# Nanobody mutations against the Tdi1 C-terminal domain

The target was a T6SS immunity protein Tdi1 C-terminal domain-containing protein from Actinomycetes.

Target sequence: MQLIRQFAPETAAAALEEWLWLPGLDDLAPLAFSAFGDAFLYTAEGVWFLDTIEGTLTREWNNPAELQDALNTIEGEDRFLLGGLVHAASEAGIEPSESEVLSFKVPPILGGQFEADNVAACDFEVALSIAGQLHRQLKDVPPGTTISGFSLDQAE

Starting nanobody, numbered sequentially: QVQLVESGGGLVQAGGSLRLSCAASGFTFSILILWWYRQAPGKEREWVAAIPAGSPVAWYADSVKGRFTISRDNAKNTVYLQMNSLKPEDTAVYYCNVLMVFKNTQFETYWGQGTQVTVSA

Structure prediction before any mutation:
Amino acid sequence: MQLIRQFAPETAAAALEEWLWLPGLDDLAPLAFSAFGDAFLYTAEGVWFLDTIEGTLTREWNNPAELQDALNTIEGEDRFLLGGLVHAASEAGIEPSESEVLSFKVPPILGGQFEADNVAACDFEVALSIAGQLHRQLKDVPPGTTISGFSLDQAE
Amino acid sequence: QVQLVESGGGLVQAGGSLRLSCAASGFTFSILILWWYRQAPGKEREWVAAIPAGSPVAWYADSVKGRFTISRDNAKNTVYLQMNSLKPEDTAVYYCNVLMVFKNTQFETYWGQGTQVTVSA
């Protein structure tokens, strides 16, 4: 299973639509995605990481050479690519199609565990849309708040 | 298997222009980034320009910004480097390089033979 995924520009744009509430995201171009649909995005001036599990967008690198160096370390692979969990999912027989990514059955922000039995294949656009809508609704909710429901729109 | 063939180097006066080409073939994996590097005598190889396979937005080293332009023609599997306002310090062997996604975590890089650019004062 590949740790780095690529999608057509229109597919990437559609997948990120529900994340546009993050300041600055609409100024960035997609570069690549992790197996879990986390995004590497860029301008001529830097490289950003969209963490769809934590719901954050951070500028992590100054140029693509720094990105390459970081992803070639054990620490970078674990932090940005979840390489250990991708391997565990593959061992469990979870095989996403060309249009799918790995996704959490119960998102970690809602108490889901980083284990293969909490992982499934999901359509790329659907997975990112659900995560974006979830994090938009949670962004101002204090830790430990009891959560009784969410509103989700149908992804295209 | 993967082959990269650079061309377009030569001797040019300061202030002149050159256009380098790199023909790429033999790919079995997705290309992530196409690069131009250069290596001057007695110096380490350094990147000068990079372009992702799927986007027109490119990166440039500070030393070449505004003078060099990287571009690609996906139909021909070819990457170009337009070099304008050349300076003697641009003298180097220029290499194209392809960063490919290969297996799980392995980024494989492939290098061509290089093409010499010499800029005379």

All structures and changes in binding were computed, and none was checked by experiment.

## W59→Y + T105→S

The nanobody's W59, in CDR2, lay against target L31, Y42, A44 and P64 and hydrogen-bonded to the T43 backbone. T105, in CDR3, touched target L3 and E77.

The mutant ranked worse and was dropped. It could not be placed reliably on the target. Tyrosine may have covered less surface than tryptophan, although serine's missing methyl group could also have mattered.

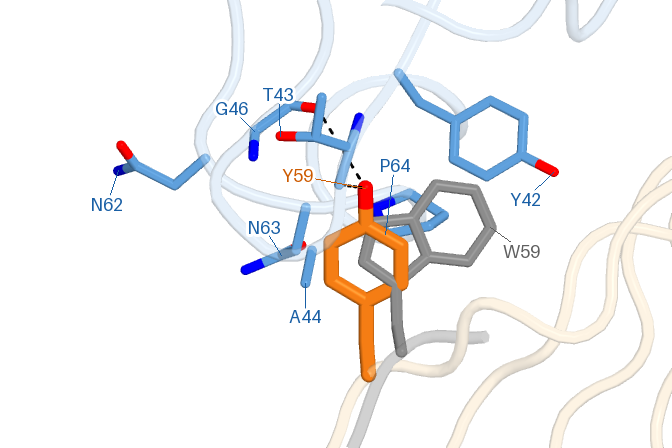
W59→Y near target Y42, T43, A44 and P64, with the old side chain gray, the new one orange and target residues blue. The close-ups each come from a single predicted structure, whose polar contacts are dashed; the text goes by what most predictions agree on, which may be fewer bonds.

## M100→W

M100, in CDR3, had no consistent contact with the target.

Tryptophan was predicted to be helpful, and this mutant became the parent sequence. W100 made no stable contact either, so the contacts left the gain unexplained.

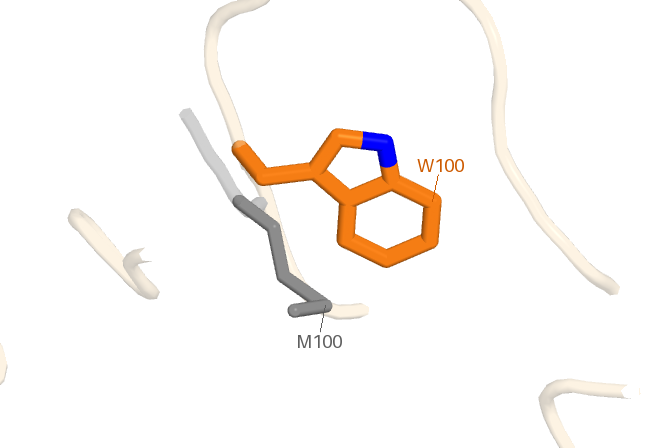
M100→W, with no target residue close enough to draw.

## W35→L

The CDR1 residue W35 rested on P64 and A65 in a target helix.

The swap was predicted to be harmless but brought no gain, so W35 stayed. Leucine kept the same partners, while binder I33 and A50 settled against P64 and L99 lost target Q68. A smaller hydrophobic side chain apparently sufficed when its neighbors shared the packing.

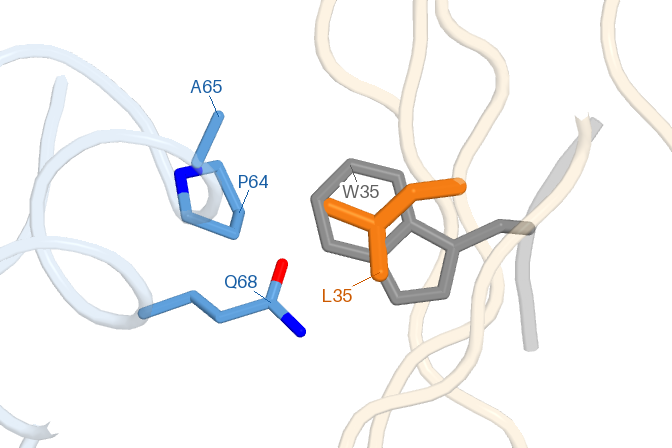
W35→L beside target P64, A65 and Q68.

## I31→L + P52→N

I31 in CDR1 grazed target Q6, and P52 in CDR2 packed against target L31 and Y42.

The modelled interface deteriorated sharply, and the pair was discarded. No dependable binding mode emerged. Asparagine may have been too polar and flexible to replace proline on that greasy patch, but its effect could not be separated from leucine's.

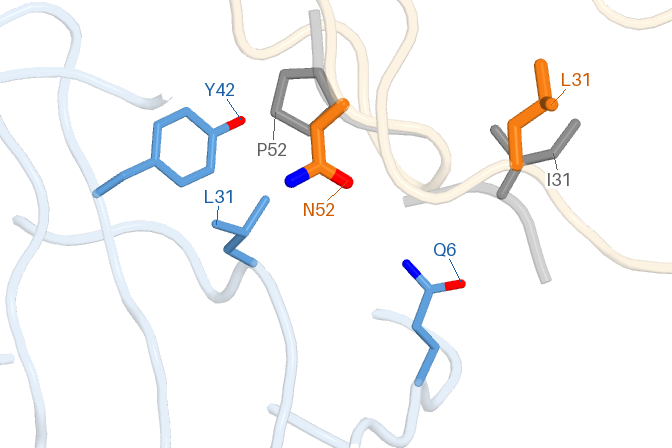
P52→N + I31→L laid onto the earlier pose, near target Q6, L31 and Y42.

## I33→L + A53→S

I33 in CDR1 only brushed target L31 and P64, while A53 in CDR2 made no lasting contact.

This mutant ranked far worse and was set aside. Its position on the target was uncertain. Such light contacts hardly explained the loss, though either residue may have helped shape its loop.

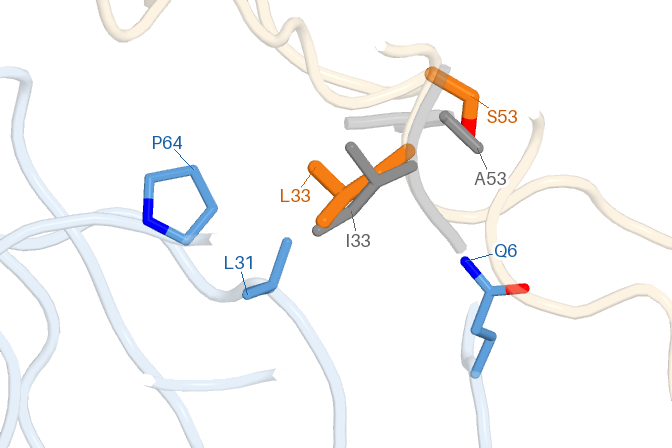
I33→L + A53→S, with target Q6, L31 and P64.

## I33→N + V57→N

I33 sat at the edge of target L31 and P64. V57, in CDR2, lay along target Y42, T43 and A44.

Together the mutations were predicted to weaken binding greatly, and neither was kept. The model found no convincing complex. Burying an amide costs its hydrogen bonds to water, which these largely nonpolar surroundings may not have replaced.

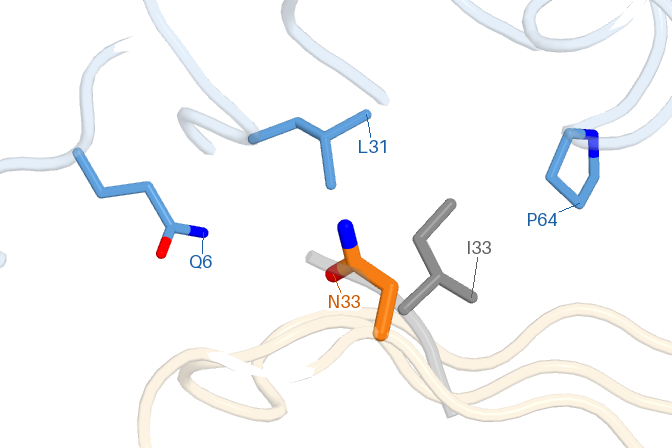
I33→N laid onto the earlier pose, near target Q6, L31 and P64.

## L32→P + F102→W + T105→Y + F107→K

In CDR1, L32 contacted target Q6 and L31. In CDR3, F102 and T105 had no steady partners in this parent, and F107 just reached target N72.

The modelled interface improved greatly, making this the new parent sequence. The nanobody shifted on the target. W102 packed against target L3, I4 and L81, and Y105 against E77, while P32 kept only Q6 and K107 had no regular partner.

Elsewhere, binder W35 gained Q68, W59 gained N63 and W100 reached target L31. P52 lost that leucine, and W59 lost A44 and its bond to T43. The larger CDR3 aromatics plausibly covered more hydrophobic surface, but no single mutation could be credited.

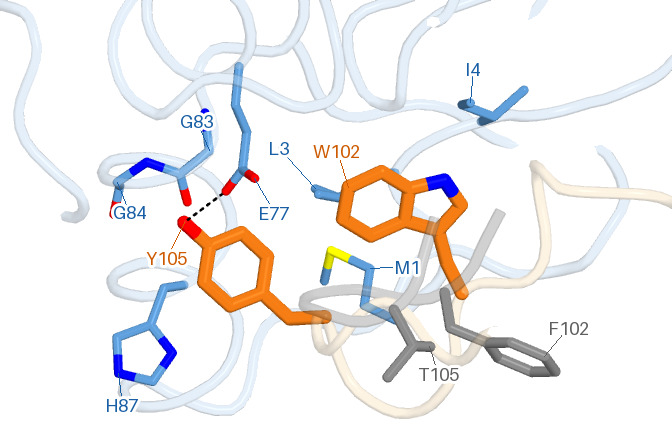
F102→W + T105→Y near target L3, I4 and E77.

## W35→V + P52→I + W59→V + L99→Q

W35 covered target P64, A65 and Q68, P52 leaned on Y42, and W59 spanned Y42, N63 and P64. L99, in CDR3, had no persistent contact.

The combination was predicted to be very harmful and was rejected. It yielded no trustworthy pose. Shrinking both tryptophans to valine probably stripped much of the packing around target P64, though the other mutations may have contributed.

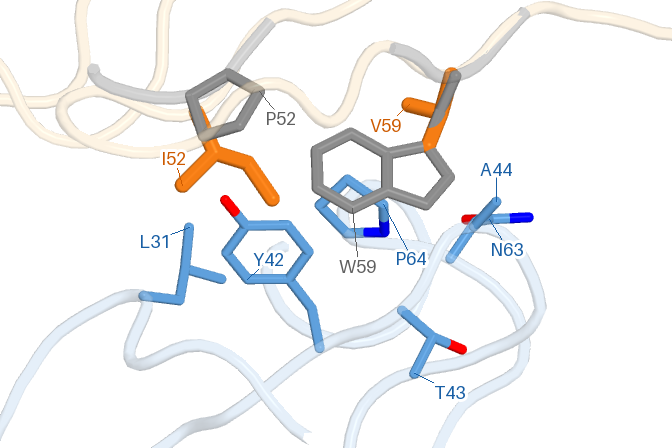
W59→V + P52→I laid onto the earlier pose, near target L31, Y42, N63 and P64.

## P32→M + L99→N

The nanobody's P32 touched target Q6, while L99 had no firm hold on the target.

This pair was predicted to strengthen binding substantially and became the parent sequence. M32 kept Q6, and N99 formed a backbone hydrogen bond with target Q68. Binder I31 gained packing on Q6 and A8, and W100 on P64. Meanwhile I33 left target L31, and W102 left I4 and L81.

Removing proline may have relaxed CDR1, and asparagine may have helped CDR3 settle against the helix. Their separate shares were unknown.

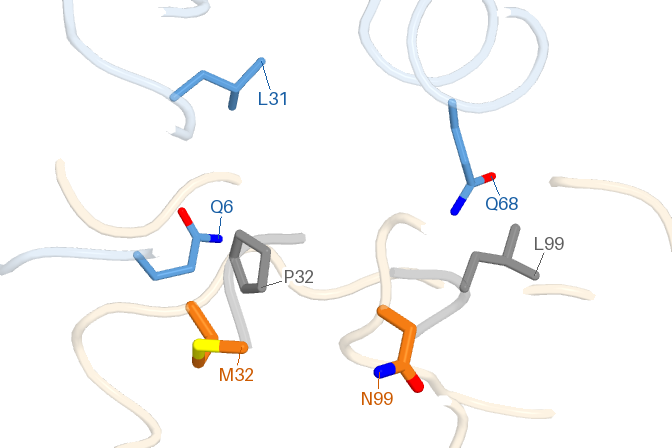
P32→M + L99→N with target Q6, L31 and Q68.

## V57→P + Y105→R

V57 sat against target Y42 and A44, and Y105 made only glancing contact with E77.

The mutant ranked worse, so the parent sequence stood. Yet P57 added target T43, R105 formed a salt bridge with E77, and binder S55 gained a backbone hydrogen bond with Y42. The contacts did not explain the decline. Proline may have strained CDR2, or arginine may have added little because binder K103 already paired with E77.

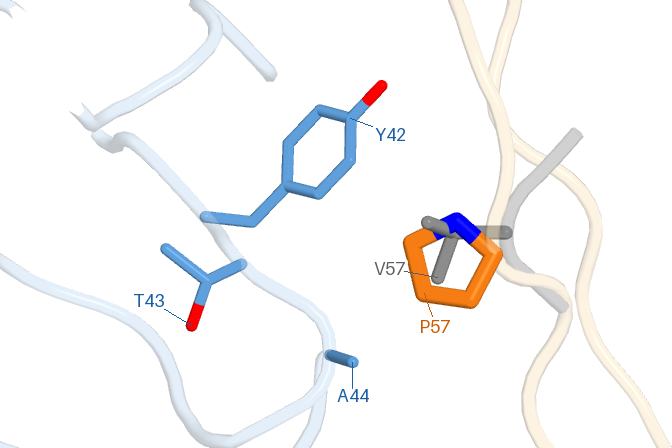
V57→P beside target Y42, T43 and A44.

## W100→V

In this parent, W100 nestled among target I4, L31, A32, P64, L67 and Q68 and made a backbone hydrogen bond with N72.

With valine, the modelled interface deteriorated severely, and W100 was retained. V100 held no steady contact and the nanobody moved. Binder I33 and W59 picked up target L31 and W102 reached L3, but I33 lost P64, and both N99 and W102 lost Q68. Valine was probably too short to fill the hydrophobic pocket.

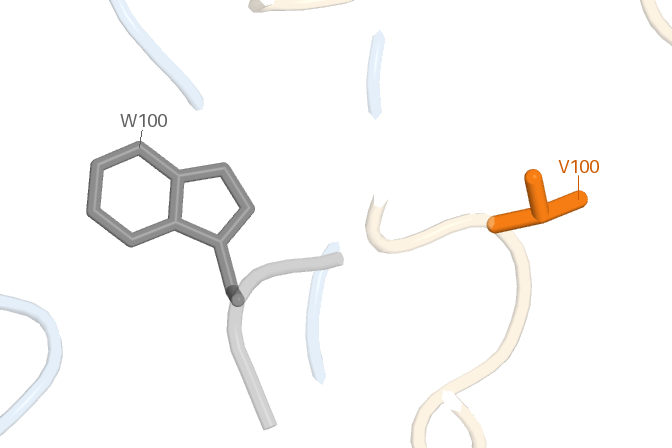
W100→V with the old binder laid onto the new pose and no target residue near enough to show.

## P52→R + E108→G

P52 rested on target Y42, and E108 in CDR3 touched target Q2.

These mutations were predicted to weaken binding and were not carried forward. R52 kept Y42 and hydrogen-bonded to the target P30 backbone, while G108 lost Q2. Binder I33 regained target L31, W59 regained its bond to T43, and the backbone bond with Q68 passed from N99 to V101. However, binder I31 came away from Q6 and A8. The new bonds apparently did not repay the lost packing or added loop flexibility.

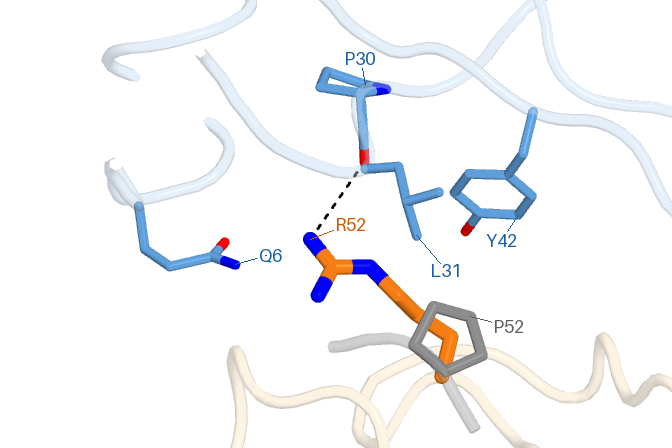
P52→R near target Q6, P30, L31 and Y42.

## I31→L + I33→S + S55→M + E108→Q

The nanobody's I31 lay across target Q6, F7 and A8. I33 contacted P64, S55 in CDR2 contacted Y42, and E108 contacted Q2.

The mutant ranked far worse and was abandoned. No reliable pose was obtained. Serine may have left a gap over P64, or methionine may have crowded Y42, but the cause could not be isolated.

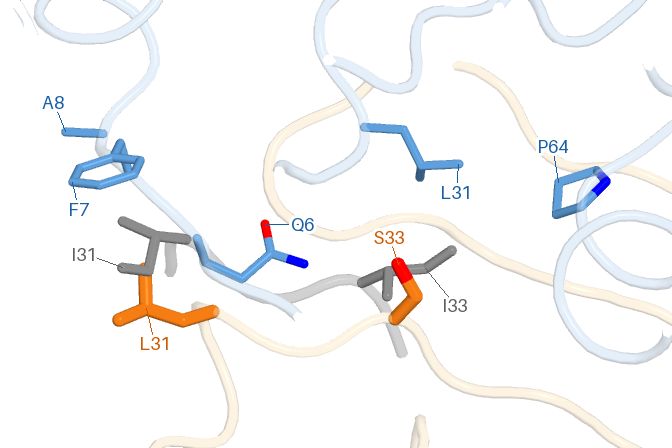
I31→L + I33→S with target Q6, F7, A8, L31 and P64.

## W100→A

W100 filled the pocket between target I4, L31 and A32 and the helix bearing P64, L67 and Q68.

Alanine was predicted to be very harmful, leaving the parent sequence unchanged. As with valine, the position lost its contacts and the pose shifted. Binder I33 slid from target P64 to L31, and N99 and W102 released Q68. These single mutations suggested that the large indole ring anchored the surrounding interface.

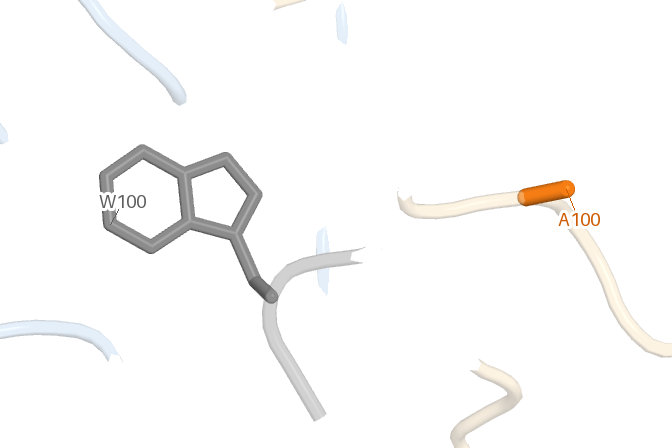
W100→A with the old binder laid onto the new pose and no target residue within drawing range.

## W102→P

W102 packed against target Q68 and N72 and shared a backbone hydrogen bond with N72.

The modelled interface deteriorated, so tryptophan stayed. P102 only skimmed those residues. Binder K103 gained a backbone bond with N72, but W100 lost its own, N99 lost its bond with Q68, and Q106 left target L3. Proline has little bulk and no backbone NH, which likely disturbed both packing and hydrogen bonding along the helix.

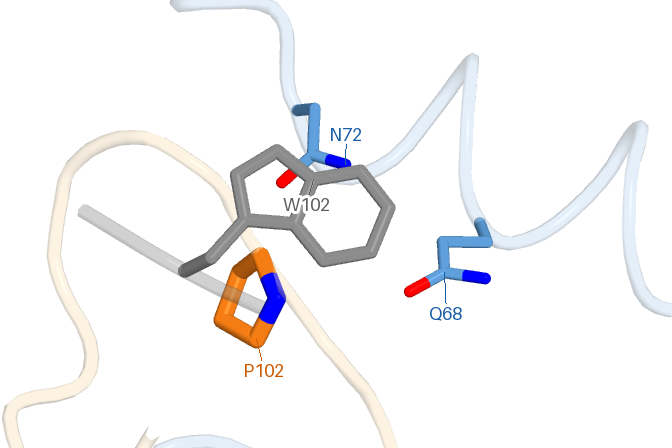
W102→P beside target Q68 and N72.

## The best design and what the target favors

The best design came from the P32→M + L99→N mutant. It ranked far better than the start, had a confidently predicted interface, and carried L32→M + L99→N + M100→W + F102→W + T105→Y + F107→K.

Final sequence: QVQLVESGGGLVQAGGSLRLSCAASGFTFSIMILWWYRQAPGKEREWVAAIPAGSPVAWYADSVKGRFTISRDNAKNTVYLQMNSLKPEDTAVYYCNVNWVWKNYQKETYWGQGTQVTVSA

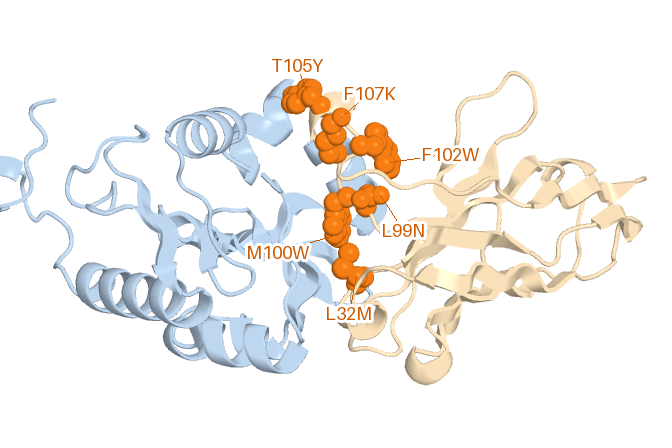
The final complex, with the target pale blue, the nanobody pale orange and side chains that differ from the start as orange spheres.

Above all, the predictions favored tryptophan at binder position 100, filling the pocket lined by target I4, L31, A32, P64 and L67. Next to it, they favored W102 over proline, in a loop whose backbone hydrogen bonds involved target Q68 and N72. Framework Y37 also hydrogen-bonded to Q68, and K103 supplied a positive charge for target E77.

The remaining contacts were mostly hydrophobic. Binder I31 and M32 lay by target Q6, while I33, W35, W47 and W59 surrounded the N63 to A65 stretch. P52, S55, V57 and W59 covered target Y42. Position 35 tolerated leucine in an early parent. Every mutant altering binder position 31, 33, 52, 57 or 59 ranked worse, though always with other mutations present.

The predictions argued against small residues at position 100, proline at 102 and, more tentatively, polar replacements in the hydrophobic patches of CDR1 and CDR2. An added salt bridge or hydrogen bond was no guarantee of a better modelled interface.